# A nanobody against an LSM domain-containing protein

A cysteine on a beta strand, with hydrophobic and acidic side chains nearby, marks the site on this target, an LSM domain-containing protein from Ligilactobacillus hayakitensis.

Target sequence: MELERYLKNNLIRITFTDGEMLIGRPSDFMQECDDEDGANLVVIPTEGKLKGKYVCCFEHEVVNVEVIE

Starting nanobody, 124 residues: QVKLEESGGGLVQAGGSLRLSCAASERTYSFPIMAWFRQAPGAEREFVAVIRSYNDRTYYADSVKGRFTISRDNAKVTVYLQMNNLKREDTAVYFCAVRWSLIISRRPRSYQYWGQGTQVTVSS

Co-folded model of the target and the binder:
Amino acid sequence: MELERYLKNNLIRITFTDGEMLIGRPSDFMQECDDEDGANLVVIPTEGKLKGKYVCCFEHEVVNVEVIE
Amino acid sequence: QVKLEESGGGLVQAGGSLRLSCAASERTYSFPIMAWFRQAPGAEREFVAVIRSYNDRTYYADSVKGRFTISRDNAKVTVYLQMNNLKREDTAVYFCAVRWSLIISRRPRSYQYWGQGTQVTVSS
Repeated sequence: MELERYLKNNLIRITFTDGEMLIGRPSDFMQECDDEDGANLVVIPTEGKLKGKYVCCFEHEVVNVEVIE
Repeated sequence: QVKLEESGGGLVQAGGSLRLSCAASERTYSFPIMAWFRQAPGAEREFVAVIRSYNDRTYYADSVKGRFTISRDNAKVTVYLQMNNLKREDTAVYFCAVRWSLIISRRPRSYQYWGQGTQVTVSS
């Protein structure tokens, strides 16, 4: 799923291929140089155990993005 | 920049135990997926164990199930590997690795940061 377009949004909900979810603020988009996982959106969760940390959301591991703000 | 430092390796007799530790220096990134891999001489790096830190879900290679336990310190970015009933086949360099994604992977190439490795040698 293409993710770069969400970098401009303030708050999003992301659903991963295994049904895990996070809500967070997009921080950066990385055109990955490594062939393994590829392009990703860096997100800072606003809630949960990962709150305030940086999480990489790889395009091939994301199944849905809901824009909240 | 993330630096991983393994410790706890060494020489042990078959049937013995070792506990490996891996500490991460980075505080701003989460590592929801933390894993151990190993590499014997002349072989490819193989999966040993992985933990999803926020819900403690674990997975093990079949060759180590029931003998090895992966865990982590909730207060620190540190992962452990308790290795019991060690066998000659467990002789390898053991690497810790971290993944910034939420999705568990057994593939070495899916991991973003690696330690330098710690040698484990099991003698007869």

All structures and outcomes here are computed, and none has been checked by experiment. Each trial alters the parent, meaning the best design so far. Changes are always in the binder, and numbering is sequential along each chain.

## The CDR3 and CDR1 loops

Is binding gained or reduced with S101->Y? Reduced, by prediction, so serine stays. A small hydroxyl side chain in CDR3 gives way to a bulky aromatic one. Neither the starting design nor the variant can be placed reliably on the target, so contacts cannot explain the loss.

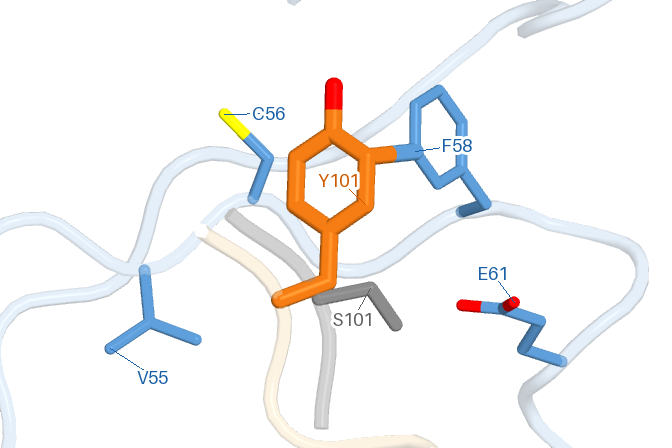
S101->Y, with the old side chain in gray, the new one in orange and target residues V55, C56, F58 and E61 in blue. In every panel, a dashed line is a polar contact in that particular model; a bond that most other predictions lack is treated as absent in the text.

Is binding to the target diminished in the S101->R variant? Yes, predicted binding falls, and the change is dropped. A long, positive side chain might seem to suit an acidic target, but the binder's placement remains uncertain, and no charge pair can be assigned.

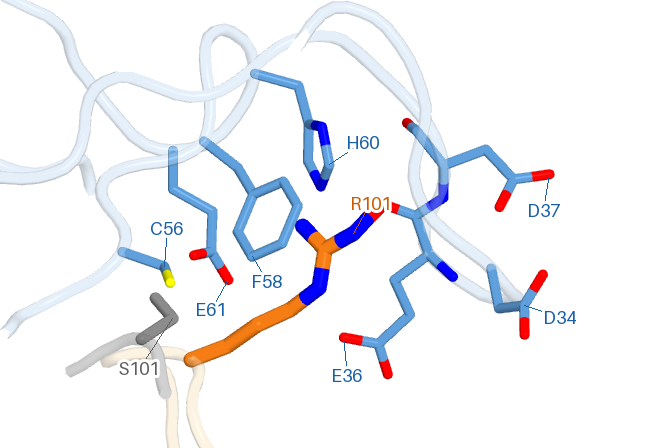
S101->R, with target residues including E36, D37, F58 and E61.

In which direction does I103->T push binding? Downward in the model, so isoleucine stays. Threonine keeps the branched shape of this CDR3 residue but is smaller and more polar. Lost hydrophobic character may be the cost, though there is no dependable complex to confirm it.

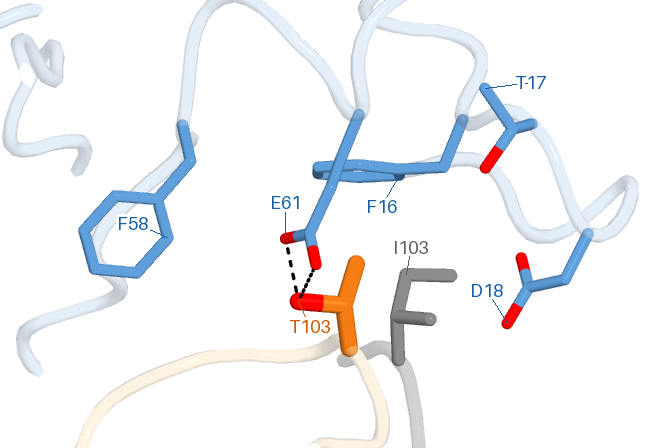
I103->T, with target F16, T17, D18, F58 and E61.

Can I make T28->D and S30->F without worrying about losing binding? Yes, binding is expected to hold roughly steady. Adding an acid and an aromatic ring to CDR1 still leaves the binder without a well-defined position, and the pair is not carried forward.

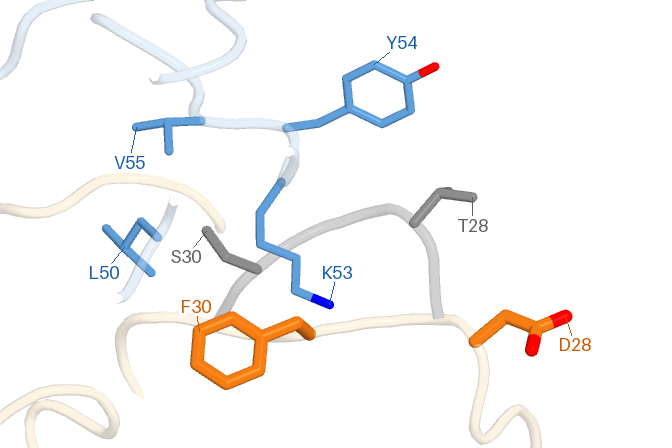
T28->D and S30->F, with target L50, K53, Y54 and V55.

What do W100->D and I103->H do to binding? They weaken predicted binding and are discarded. Two hydrophobic CDR3 side chains become an acid and a polar ring. With the complex still unresolved, neither change can be singled out as the cause.

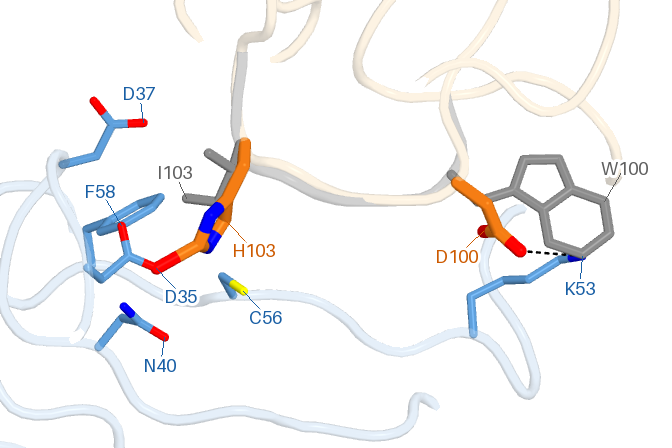
W100->D and I103->H, with the old binder laid onto the new pose and target residues including D35, D37, C56 and F58.

Is binding gained or reduced with S30->W, I103->E, R109->N and Q112->V together? Computed binding is reduced, and the starting design remains the parent. The set adds bulk to CDR1 and makes CDR3 less positive. That shift could suit an acidic target poorly, but there are no trustworthy contacts to support the idea.

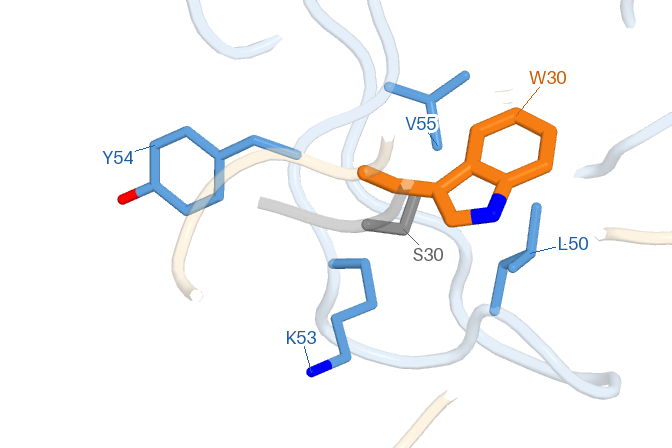
S30->W, with target L50, K53, Y54 and V55.

Is binding diminished in the variant with W100->N and L102->I? No, it is predicted to be enhanced, and this design becomes the parent. The binder now takes a definite position, with N100 resting against target C56 and I102 against target F16 and E20.

Removing the large tryptophan may let CDR3 approach the strand that carries the cysteine, while isoleucine, which branches closer to the backbone than leucine, may fit the phenylalanine better. The changes arrive together, so the credit belongs to the pair.

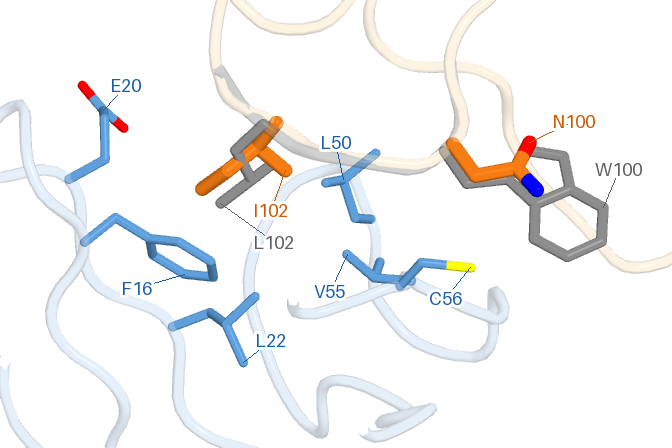
W100->N and L102->I, with target residues including F16, E20, V55 and C56.

In which direction do S30->R and S101->M push binding? Sharply downward, by prediction, so both serines stay. In the parent, S30 lies against target K53, while S101 touches target F58 and hydrogen-bonds to target E61. The variant loses its reliable placement altogether. Arginine would bring positive charge beside a lysine, and methionine would replace a bonding hydroxyl with a longer nonpolar chain. Either or both could be responsible.

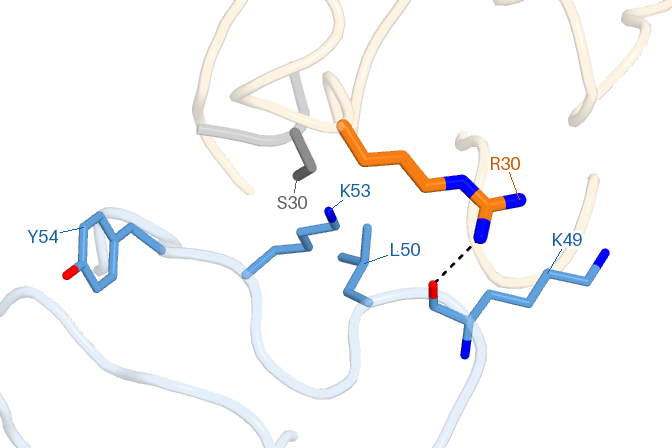
S30->R, with target K49, L50, K53 and Y54.

## The flanks: an acidic loop and a lysine-bearing loop

Can I make R109->K without losing binding? Yes, modelled binding holds about steady, and the parent keeps arginine. R109 in CDR3 only grazes target D35 and E36. Lysine sits against target E36, and binder N100 gains a hydrogen bond to the backbone of target Y54. These additions bring no clear benefit, and the retained positive charge may be what matters beside this acidic loop.

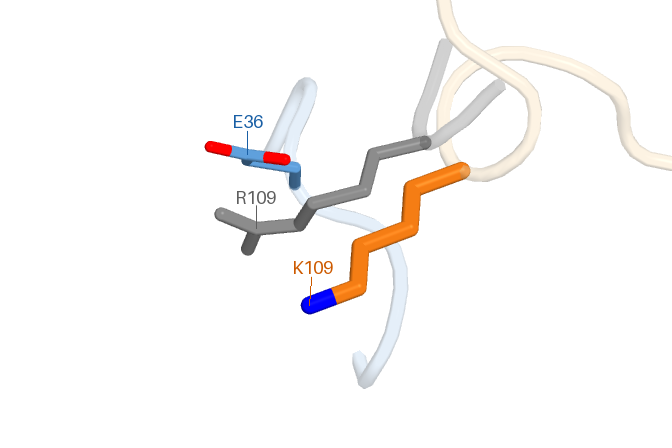
R109->K, with target E36.

What does Y54->T in the binder's CDR2 do to binding? It strengthens predicted binding and joins the parent. The tyrosine hydrogen-bonds to target E20 and leans on target K49 and L50. Threonine keeps the L50 contact and the hydrogen bond from its own backbone to K49, but gives up the rest.

Lost contacts do not explain a gain. One possibility is that the smaller side chain lets CDR2 settle more easily against this target loop.

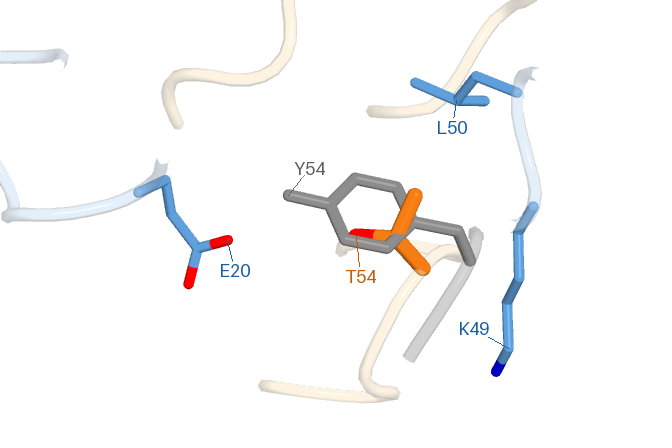
Binder Y54->T, with target E20, K49 and L50.

Is binding gained or reduced with Y29->L? Neither, as computed binding is about the same, and tyrosine stays. Y29 in CDR1 rests against target Y54, whereas leucine makes no lasting contact with the target. This meeting of aromatic residues therefore seems to contribute little in this parent.

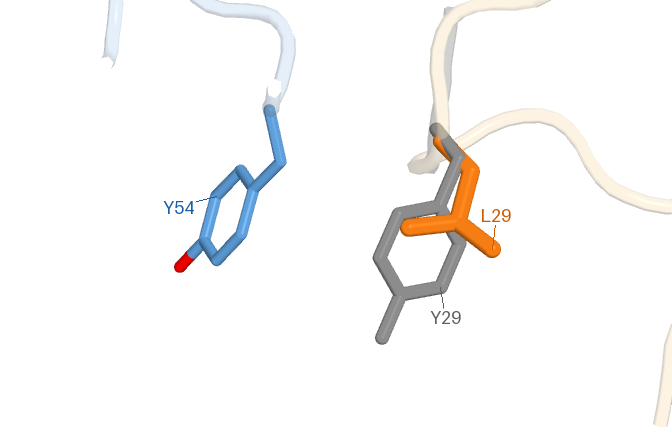
Y29->L, with target Y54.

Is binding diminished in the Q112->R variant? No, it is enhanced in the model, and R112 is carried forward. The glutamine, late in CDR3, only brushes target D37 and F58. Arginine forms a salt bridge with target E32, so its greater reach and positive charge probably account for the gain.

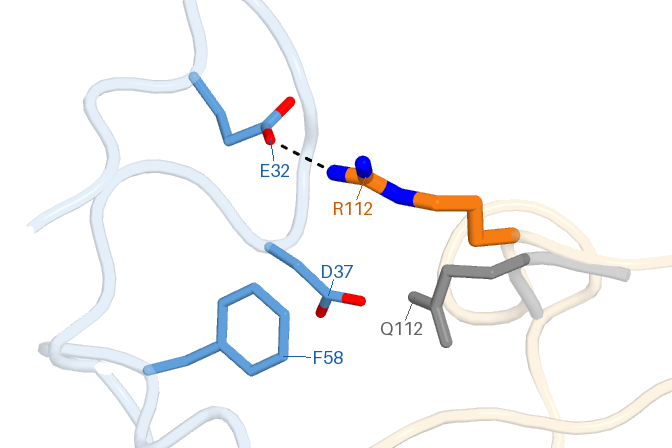
Q112->R, with target E32, D37 and F58.

In which direction does S110->H push binding? The prediction is downward, so serine stays. S110 in CDR3 makes glancing contact with target E36 and D37, and histidine skims only D37. The clearer losses are nearby: binder R109 no longer lies against target E36, and binder R112 loses its salt bridge with target E32. The larger ring may shift this stretch of loop and displace both arginines.

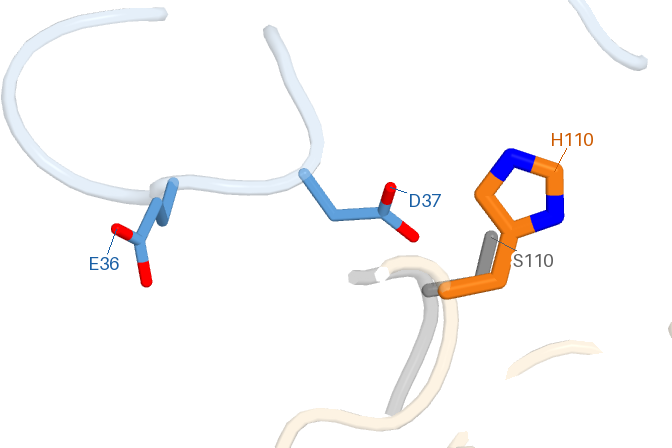
S110->H, with target E36 and D37.

## The central strands and their surroundings

Can I make S101->T without worrying about losing binding? No, binding is expected to drop, and the parent keeps serine. Threonine preserves the contact with target F58 and the hydrogen bond to target E61, and it adds a hydrogen bond to the backbone of target C56. The contacts do not explain the decline, and they show that an extra bond need not mean a better design.

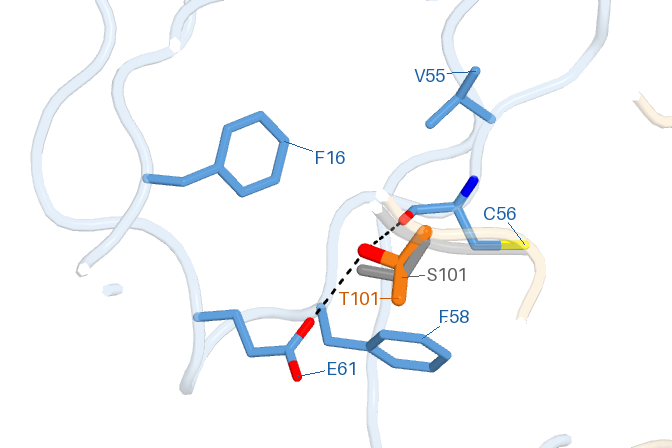
S101->T, with target F16, V55, C56, F58 and E61.

What does R109->M do to binding? It weakens modelled binding, so arginine stays. In this parent R109 lies against target E36, which methionine hardly reaches. Methionine is long and flexible like lysine, which is tolerated here, but it has no charge. Together the two variants suggest that positive charge is the useful feature at this position.

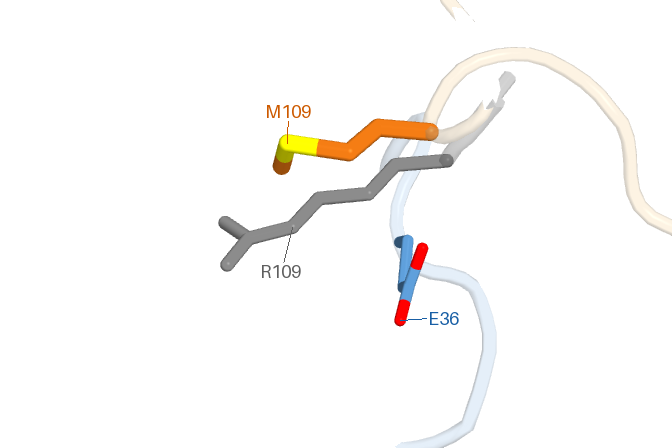
R109->M, with target E36.

Is binding gained or reduced with F31->I, N55->D, S101->T and I103->V together? Gained, by a large predicted margin, and all four are kept. In CDR3, T101 still touches target F58 and bonds to the backbone of target C56, but it lacks the serine's hydrogen bond to target E61. The smaller V103 keeps isoleucine's contacts with target F16, D18 and E61.

In CDR1, neither F31 nor I31 has a persistent target contact. In CDR2, N55 only grazes target E20, and D55 puts a negative charge close to that acid, which is normally unfavorable. Binder R112 also loses its salt bridge with target E32.

These contacts do not account for so large a gain, and no single change can take the credit. Since S101->T alone lowers predicted binding, either its effect depends on its companions or they outweigh its cost.

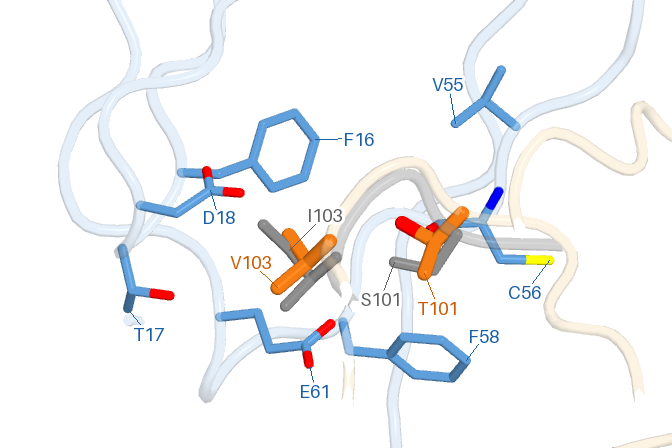
S101->T and I103->V, with target residues including F16, D18, C56, F58 and E61.

## The whole interface

The best design carries F31->I, Y54->T, N55->D, W100->N, S101->T, L102->I, I103->V and Q112->R. It is predicted to bind far better than the starting nanobody, and its interface is modelled with confidence.

Final sequence: QVKLEESGGGLVQAGGSLRLSCAASERTYSIPIMAWFRQAPGAEREFVAVIRSTDDRTYYADSVKGRFTISRDNAKVTVYLQMNNLKREDTAVYFCAVRNTIVISRRPRSYRYWGQGTQVTVSS

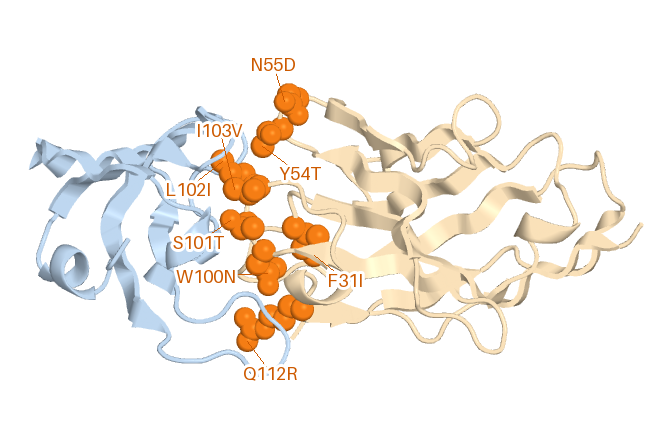
The final complex, with the target in pale blue, the binder in pale orange and side chains that differ from the start as orange spheres.

The predictions favor a binder that meets the backbone of the target's cysteine-bearing strand. Binder T28 and S30 form backbone-to-backbone hydrogen bonds with target Y54, and N100 does the same with target C56. Compact polar side chains suit this region: serine at binder position 30, asparagine at 100 and serine at 101, or threonine there alongside its companion changes. Branched hydrophobic residues at 102 and 103 cover target F16, while binder P32 and a small T54 rest on target L50.

Around this center, the favored design mostly pairs opposite charges. Binder R52 forms salt bridges with target D18 and E20, R99 with target D37 and E61, and E26 with target K53, although no trial tests these positions. The predictions also favor a positive residue at binder position 109 and arginine at 112, whose salt bridge is absent from the final complex.

They argue against bulky side chains at binder position 101, histidine at 110 and loss of the charge at 109. Polar replacements at 103 also fare poorly, though only threonine is tested on its own.